Side-chain swaps in a nanobody against a Spiroplasma Asp23/Gls24 protein

The target was an Asp23/Gls24 family envelope stress response protein from Spiroplasma, possibly a single domain of it.

Target sequence: MYITLEKNSLGDIQIEDQLIKKIIHKDIKSNIDETLNLDVRVVWEHETTLFINIVINIEDRNNFSIDQNKIINSTYELIKKTIGIQPKTVSVSFV

Starting nanobody: QVQLVESGGGLVQAGGSLRLSCAASRRTGYFVTTAWFRQAPGKEREFVAKINNIDGTTTYGDSVKGRFTISRDNAEYLVYLQMDSLKPEDTAVYYCAAAVLEFLGGKLRVNLYWGQGTQVTVSS

This is the structural model for those sequences.
């Protein structure tokens, strides 16, 4: 079979969590603001409760306008539409 | 719950072109990777092409490089295989396969799905 499972030598790191981060990252950059420097953090409680935190780096920006509600709402809609889960929270942080 | 349906197969003369389509029913899940495989009578299944649906990266089997192009229509969960400069040795059943990130049975998992195949016949 040629479809190579991306084998991850890290063991306990869930490839599925990394995929969720990539999907959210792409959605924000493609559909909201391609210039954002961001990371996505994903946490599960009891394997069923999903928490998402979008960390936006603004160190090198003097002026900016970021619609946090648009990012939060878009992320809720994306995860529900694509994966069928309603996250418990979606939040935005700045660094 | 994902079902993949191939279409666009048929009979074509050598040197001709065909475009295959892979359509997915979607109830839940994110298509991470979509790929085409083929199997000729008496031969093992052969990788043809794949596309990473997150970043758009494509990979091709050596026997089809430069002749086949895989592409994706984001809006319709459609993946295409454009096949140009077809040769008799391209005759095979072509299968669509997808790796899908989905939440099923209380767990987030990547599951693999296969279509039923579509016949491509290239005449001399």
């Amino acid at each position: 079979m040629y479809i190579t499972l991306e084998k991850n030598s890290l063991g306990d790191i869930q490839i599925e969590d990394q995929l969720i981060k990539k999907i959210i990252h792409k959605d924000i950059k493609s559909n909201i603001d391609e210039t954002l420097n961001l990371d996505v953090r994903v946490v599960w409680e009891h394997e069923t409760t999903l928490f998402i935190n979008i960390v936006i780096n603004i160190e090198d920006r003097n002026n900016f306008s970021i619609d946090q509600n648009k990012i939060i709402n878009s992320t809720y809609e994306l995860i529900k539409k694509t994966i069928g889960i309603q996250p418990k929270t979606v939040s935005v942080s700045f660094v | 719950q994902v079902q993949l349906v191939e279409s666009g197969g048929g009979l074509v003369q050598a040197g001709g072109s065909l475009r295959l389509s892979c359509a997915a029913s979607r109830r839940t899940g994110y298509f991470v990777t979509t790929a085409w495989f083929r199997q000729a009578p008496g031969k093992e299944r052969e990788f043809v092409a794949k596309i990473n649906n997150i970043d758009g990266t494509t990979t091709y089997g050596d026997s089809v490089k430069g002749r086949f192009t895989i592409s994706r229509d984001n809006a319709e969960y459609l993946v295409y295989l454009q096949m140009d400069s077809l040769k008799p040795e391209d005759t095979a059943v072509y299968y669509c396969a997808a790796a899908v990130l989905e939440f099923l049975g209380g767990k987030l998992r990547v599951n693999l799905y296969w279509g039923q195949g579509t016949q491509v016949t290239v005449s001399s």

The site on the target combined hydrophobic helix residues (Leu19, Ile20, Ile23, Ile83) with charged ones (Glu16, Lys22, Lys26). It also took in strand residues Tyr2, Ile3 and Trp44, and Ile85 in a loop. Numbering is sequential along each chain and follows no antibody scheme.

Nothing was measured in a lab: the structures were predicted, and each outcome was judged from the model's scoring of the interface. All swaps were in the nanobody, and each trial was built on and compared with the template, the best design up to that point.

1. Asn52Asp/Ala99Glu/Phe103Tyr/Val110Arg changed one CDR2 and three CDR3 residues. Asn52 and Ala99 had no stable contacts, Phe103 lay against target Trp44 and Ile85, and Val110 touched target Glu16. Predicted affinity increased greatly, and this became the template. Asp52 formed a salt bridge with target Lys22, and Glu99 reached target Ile3. Tyr103 added packing and a backbone hydrogen bond with target Ile83, while Arg110 spanned target Ile15, Glu16 and Leu19. Charge pairing and longer reach probably helped, though no single swap could be credited.

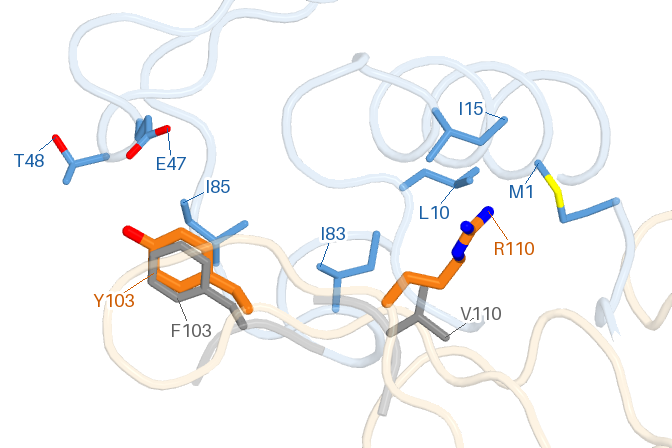
Phe103Tyr and Val110Arg, with old side chains gray, new ones orange, and target residues including Ile15, Ile83 and Ile85 blue. In every panel, a dashed line is a polar contact in that particular model; only those that persist from model to model count as bonds in the text.

2. Val32Leu lengthened a CDR1 side chain resting on target Leu19. Computed binding stayed about level, and the template was kept. Leucine touched the same residue, while the binder's Ile54 lost target Ile23. The extra carbon apparently found nothing new to cover.

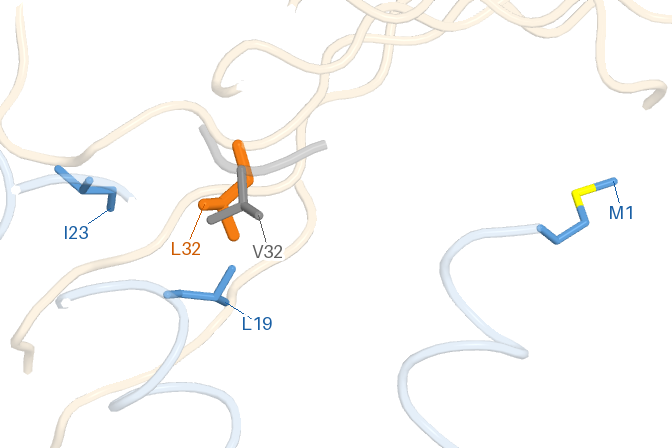
Val32Leu beside target Leu19 and Ile23.

3. In Thr34Ser/Asp52Phe/Glu99Arg/Glu102Asn, the outgoing Asp52 had paired with target Lys22 and Glu99 had touched target Ile3. Glu102 in CDR3 only grazed target Ile83, and Thr34 in CDR1 had no regular partner. The set was predicted to be severely damaging. No reliable complex emerged, so the cause was uncertain, but losing a salt bridge and reversing a charge were plausible contributors.

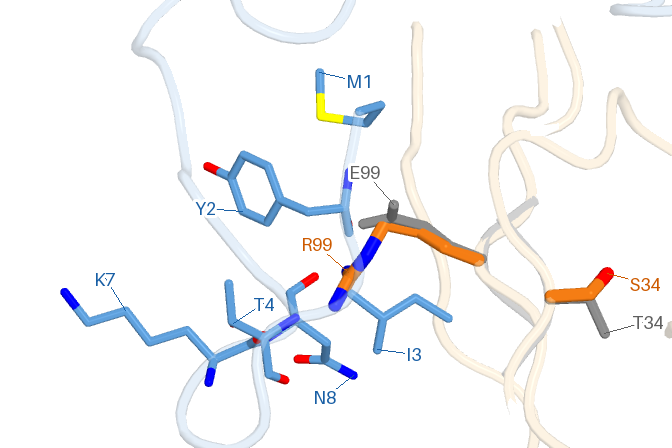
Glu99Arg and Thr34Ser laid onto the template's pose, near target Tyr2, Ile3 and Thr4.

4. Glu99Ala/Tyr103Phe restored two starting residues, where Glu99 had met target Ile3 and Tyr103 had met target Trp44, Ile83 and Ile85. Computed binding went down. Phe103 kept the tyrosine's contacts, but Ala99 made none, and the binder's Arg110 stopped packing against target Glu16. The glutamate's reach, the tyrosine's hydroxyl or both may have mattered.

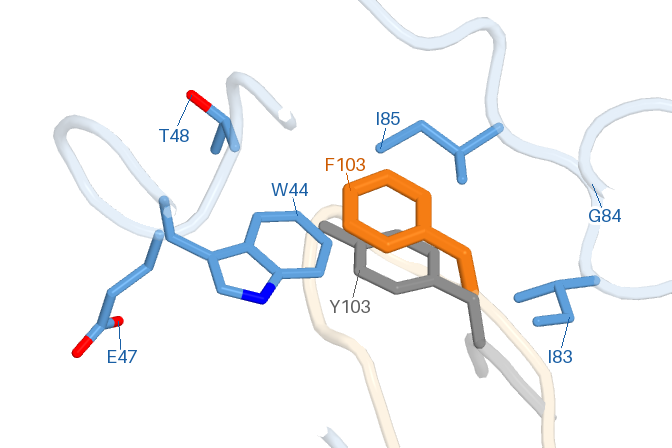
Tyr103Phe among target Trp44, Ile83 and Ile85.

5. Lys107Arg altered a CDR3 residue that just brushed target Glu47. The swap was predicted to be tolerated, with no real gain, and was not retained. Arginine made the same glancing contact, suggesting that either positive side chain served at this edge.

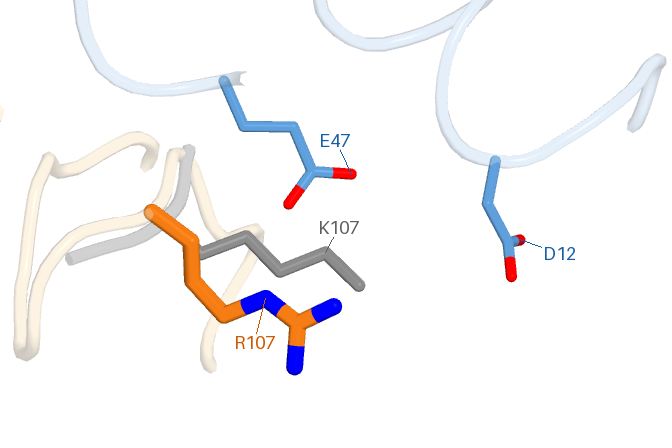
Lys107Arg with target Asp12 and Glu47.

6. Thr34Val/Leu108Ile replaced a noncontacting threonine and a CDR3 leucine seated against target Glu16, Ile20 and Trp44. The pair was inferior by the score. Val34 still had no partner, Ile108 traded target Ile20 for Ile83, and the binder's Tyr103 lost target Trp44 while gaining Gly84. Branching closer to the backbone at 108 may have disturbed the loop's fit, although Val34 could not be excluded.

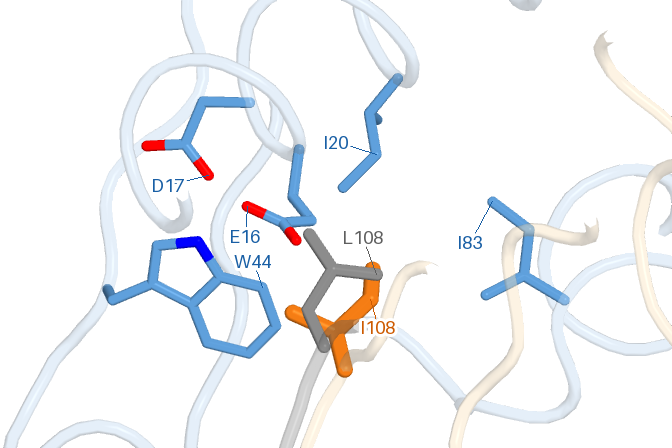
Leu108Ile near target Glu16, Ile20, Trp44 and Ile83.

7. Leu112Asn put a polar amide where a CDR3 leucine had leaned on target Ile3. Predicted affinity hardly moved, so the template stood. Asn112 touched target Tyr2 instead, implying that this position did not require a hydrophobic side chain.

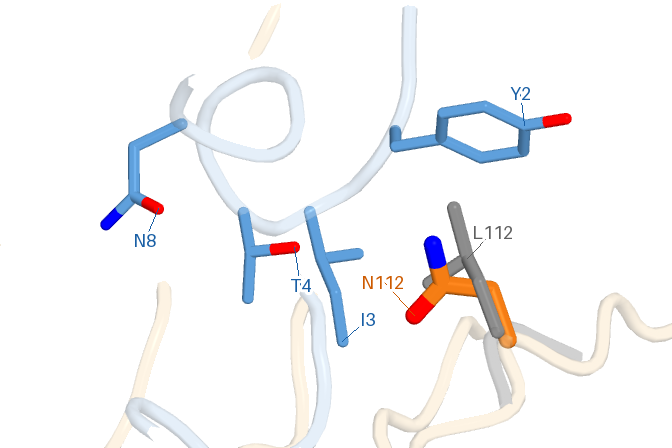
Leu112Asn alongside target Tyr2, Ile3 and Thr4.

8. Leu108Tyr/Leu112Tyr replaced two leucines, the first contacting target Glu16, Ile20 and Trp44, the second target Ile3. Computed binding went down steeply, and the nanobody could not be placed with confidence. A rigid ring may have been too bulky at 108, but neither tyrosine was tested alone.

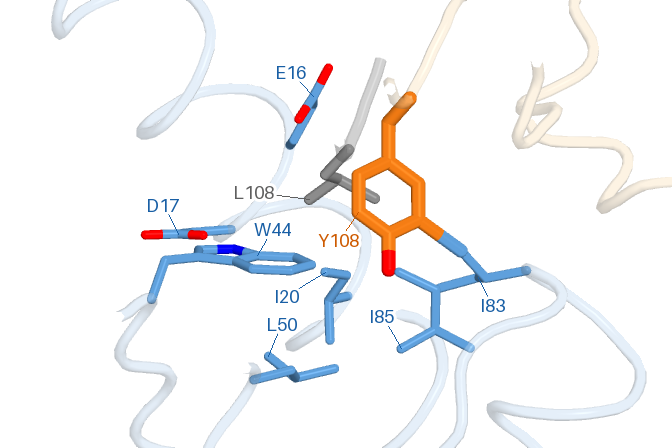
Leu108Tyr with target Glu16, Ile20 and Trp44.

9. Tyr30Phe/Asp52Phe/Leu108Phe/Arg109Ala involved all three CDRs. Tyr30 had covered target Ile23 and Thr82, Asp52 had paired with target Lys22, Leu108 had met target Glu16, Ile20 and Trp44, and Arg109 had skimmed target Glu16. The variant was far inferior by the score and gave no dependable pose. Crowding at 108, the lost salt bridge and the missing Tyr30 hydroxyl were all possible causes.

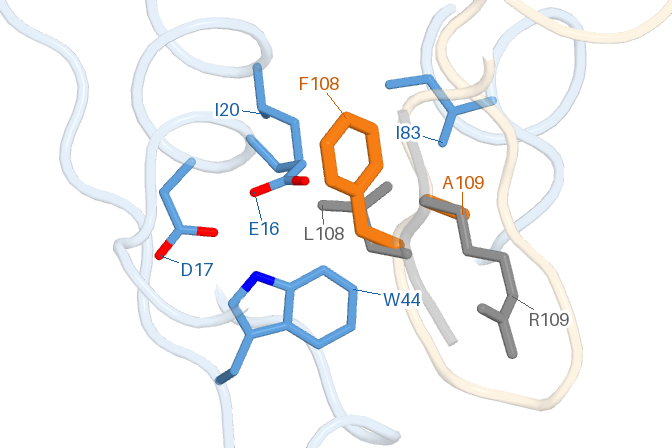
Leu108Phe and Arg109Ala laid onto the template's pose, near target Glu16, Ile20 and Trp44.

10. Arg110Gly removed the side chain lying across target Ile15, Glu16 and Leu19. Predicted affinity decreased sharply, leaving no trustworthy complex. Glycine offers neither side-chain packing nor a charge to complement the glutamate, and its flexibility may also have loosened CDR3.

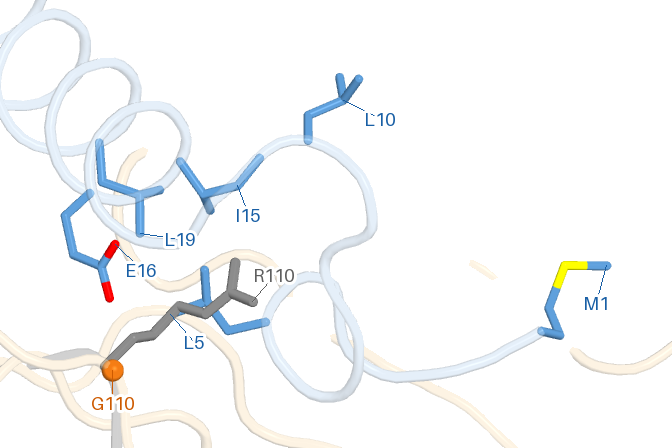
Arg110Gly facing target Ile15, Glu16 and Leu19.

11. Thr58Ile/Tyr103Trp changed a noncontacting CDR2 residue and the ring on target Trp44, Ile83 and Ile85. Computed binding went up, making this the template. Trp103 preserved those contacts and the backbone hydrogen bond to target Ile83, and added target Thr48 and Gly84. Ile58 found no partner, so broader coverage by the indole was the likelier explanation, though it was not isolated.

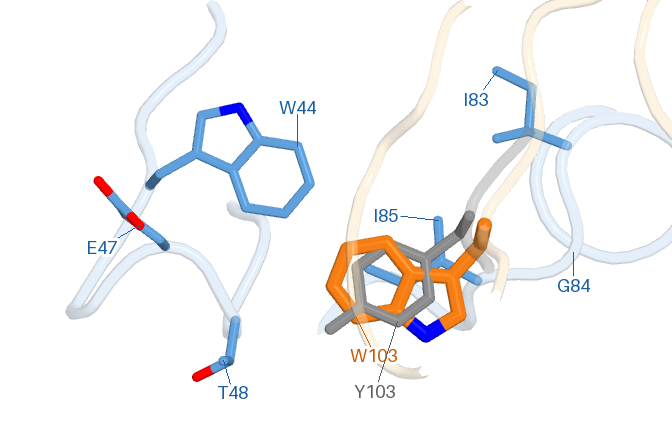
Tyr103Trp among target Trp44, Thr48, Ile83, Gly84 and Ile85.

12. Thr33Ile/Ile54Leu/Glu99Leu/Trp103Tyr altered four contacting residues. In this template Thr33 touched target Ile3, Ile54 target Lys22 and Ile23, Glu99 target Tyr2, and Trp103 the patch around target Trp44. The combination was predicted to be damaging. Ile33 and Leu99 lost contact, Leu54 kept its partners, and Tyr103 gave up target Thr48 and Gly84. These losses seemingly outweighed a new backbone hydrogen bond from Tyr30 to target Thr82 and new packing of Leu101 on target Ile20.

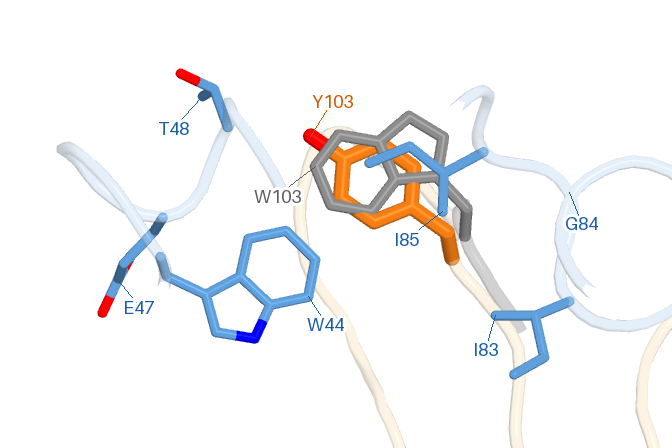
Trp103Tyr with target Trp44, Thr48 and Gly84.

13. Arg110Val replaced an arginine that now lay against target Ile15 and Glu16 and formed a salt bridge with the latter. Predicted affinity decreased. Valine packed and made backbone hydrogen bonds with target Tyr2 and Glu16, but these probably could not replace the charge pair. Elsewhere in the binder, Asn53 lost its hydrogen bond to target Lys26, and Trp103 lost target Thr48.

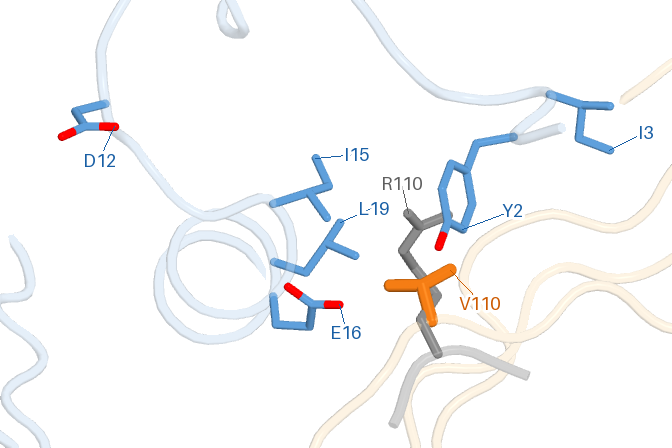
Arg110Val near target Tyr2, Ile15 and Glu16.

14. Gly29Asn/Val32Asp/Lys50Gln/Leu108Met changed a glycine hydrogen-bonded through its backbone to target Thr82, a valine on target Leu19, a noncontacting CDR2 lysine, and a leucine on target Glu16 and Trp44. Computed binding fell a long way, with no credible pose to inspect. Placing a carboxylate against the target's hydrophobic Leu19 was one likely cost.

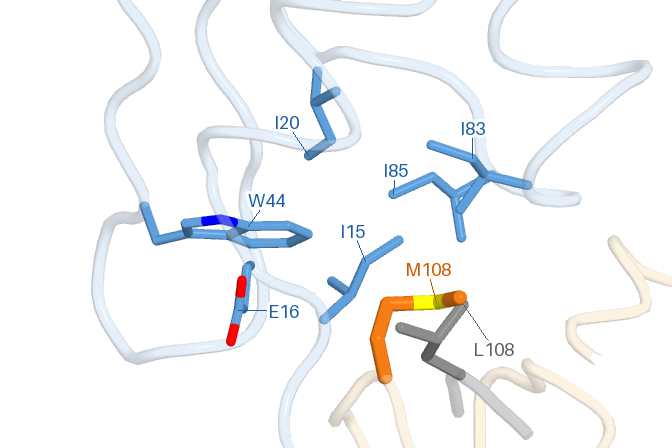
Leu108Met beside target Glu16, Ile20 and Trp44.

15. Trp103Phe/Arg110Val shrank the ring on the target's Trp44 patch and removed the charge paired with target Glu16. By the score, the result was inferior. Phe103 held only target Trp44 and Ile85, Val110 touched only target Leu5, and the binder's Asn53 again lost target Lys26. Since Arg110Val alone had also lowered predicted affinity, the smaller ring's share was unclear.

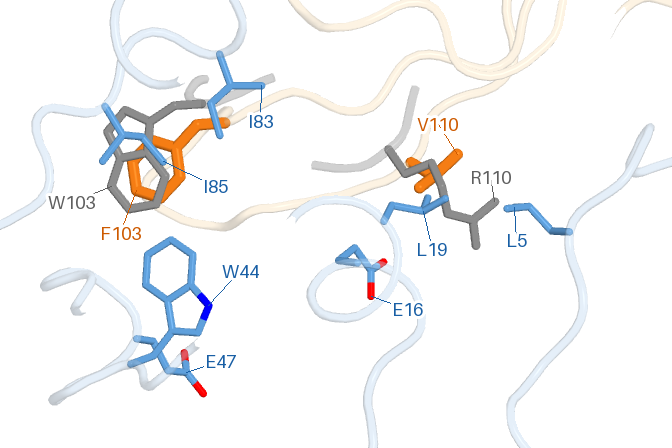
Trp103Phe and Arg110Val with target Leu5, Glu16, Trp44 and Ile85.

16. Tyr30Phe took the hydroxyl off the CDR1 ring covering target Ile23 and Thr82. A large decrease in predicted affinity followed. Phe30 kept both contacts and gained a backbone hydrogen bond to target Thr82, while Asn53 lost target Lys26 and Trp103 lost target Gly84. The hydroxyl may have helped position the loops, but the contacts did not explain the size of the drop.

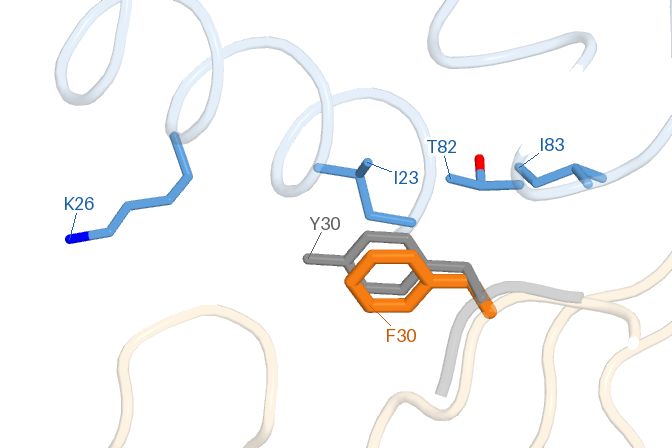
Tyr30Phe near target Ile23, Lys26 and Thr82.

17. Ala35Ser added a hydroxyl to a CDR1 residue touching target Ile3. It was predicted to be advantageous and entered the template. Ser35 had no lasting target contact, so direct interactions did not account for the gain; an effect within the nanobody was possible.

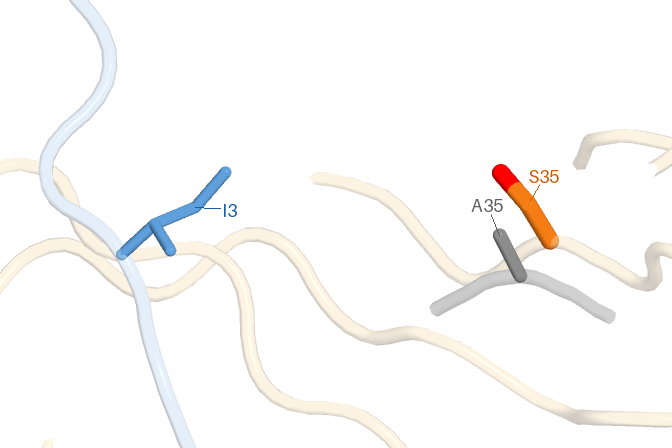
Ala35Ser with target Ile3.

18. Tyr30Trp/Trp103Val enlarged the ring on target Ile23 and Thr82 and removed the one spanning target Trp44, Thr48 and Ile83 through Ile85. Computed binding went down heavily, and no convincing complex formed. Valine was probably too small for that patch, and position 30 had already proved sensitive.

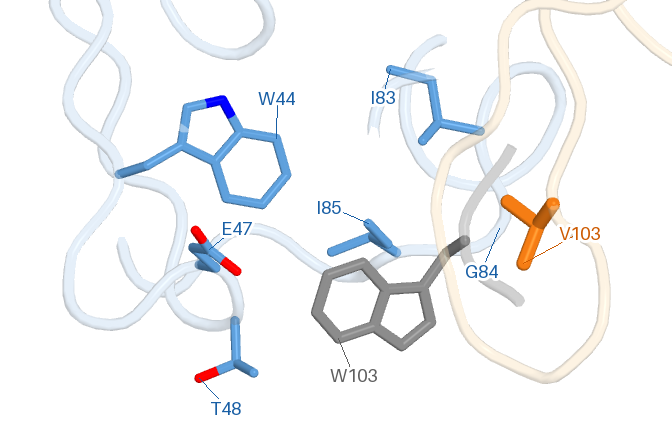
Trp103Val among target Trp44, Thr48, Ile83 and Ile85.

19. Leu104Tyr changed a CDR3 residue in marginal contact with target Tyr2. The swap was predicted to be highly damaging. Tyr104 made no consistent target contact, which left so large a loss unexplained, although the ring may have altered the loop next to the binder's Trp103.

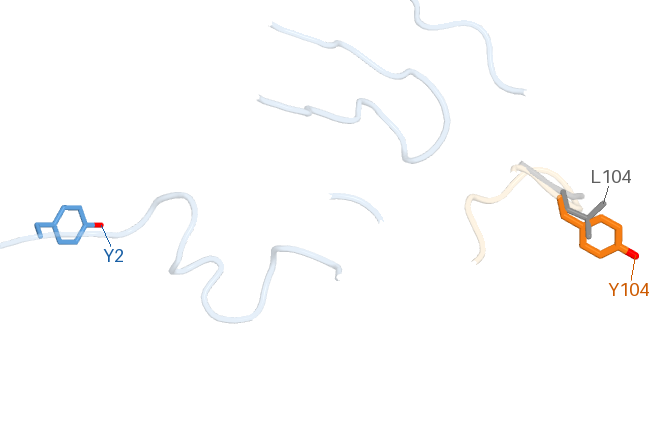
Leu104Tyr with target Tyr2.

The best design came from trial 17 and was far superior to the start by the score, with a confidently predicted interface. It carried Ala35Ser/Asn52Asp/Thr58Ile/Ala99Glu/Phe103Trp/Val110Arg.

Final nanobody: QVQLVESGGGLVQAGGSLRLSCAASRRTGYFVTTSWFRQAPGKEREFVAKIDNIDGTITYGDSVKGRFTISRDNAEYLVYLQMDSLKPEDTAVYYCAAEVLEWLGGKLRRNLYWGQGTQVTVSS

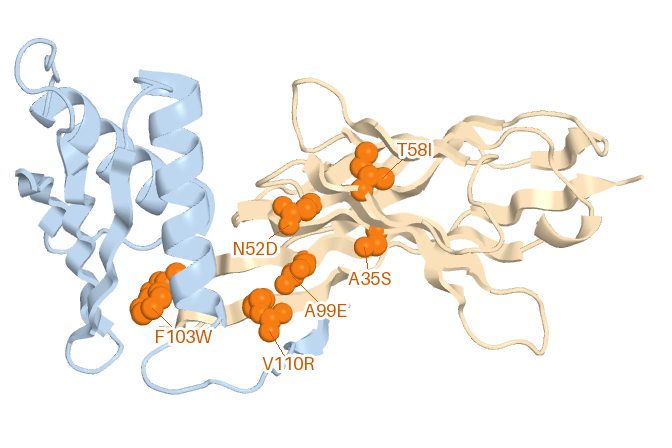
The whole final complex, with the target pale blue, the binder pale orange, and side chains that differ from the start as orange spheres.

Against this target, the predictions favored an interface led by CDR3. Position 103 suited a large aromatic, with tryptophan covering target Trp44, Thr48 and Ile83 through Ile85. Position 110 called for arginine, which supplied both packing and a salt bridge to target Glu16. Leucine was the safest choice at 108, although its replacements were only tried alongside other swaps. In the final model, binder residues 110 to 114 also ran along the target's N-terminal segment, forming backbone hydrogen bonds.

Outside CDR3, the predictions favored tyrosine specifically at 30, an aliphatic residue at 32 against target Leu19, and serine at 35. Asp52 and Glu99 were carried forward but never isolated, and the Asp52 salt bridge was absent from the final model. Positions 107 and 112 allowed some variation. The clearest things to avoid were removing the Tyr30 hydroxyl, exchanging Arg110 for a small neutral residue, and putting tyrosine at 104. Combined swaps also argued, less firmly, against rings at 108, a small residue at 103 and a negative charge at 32.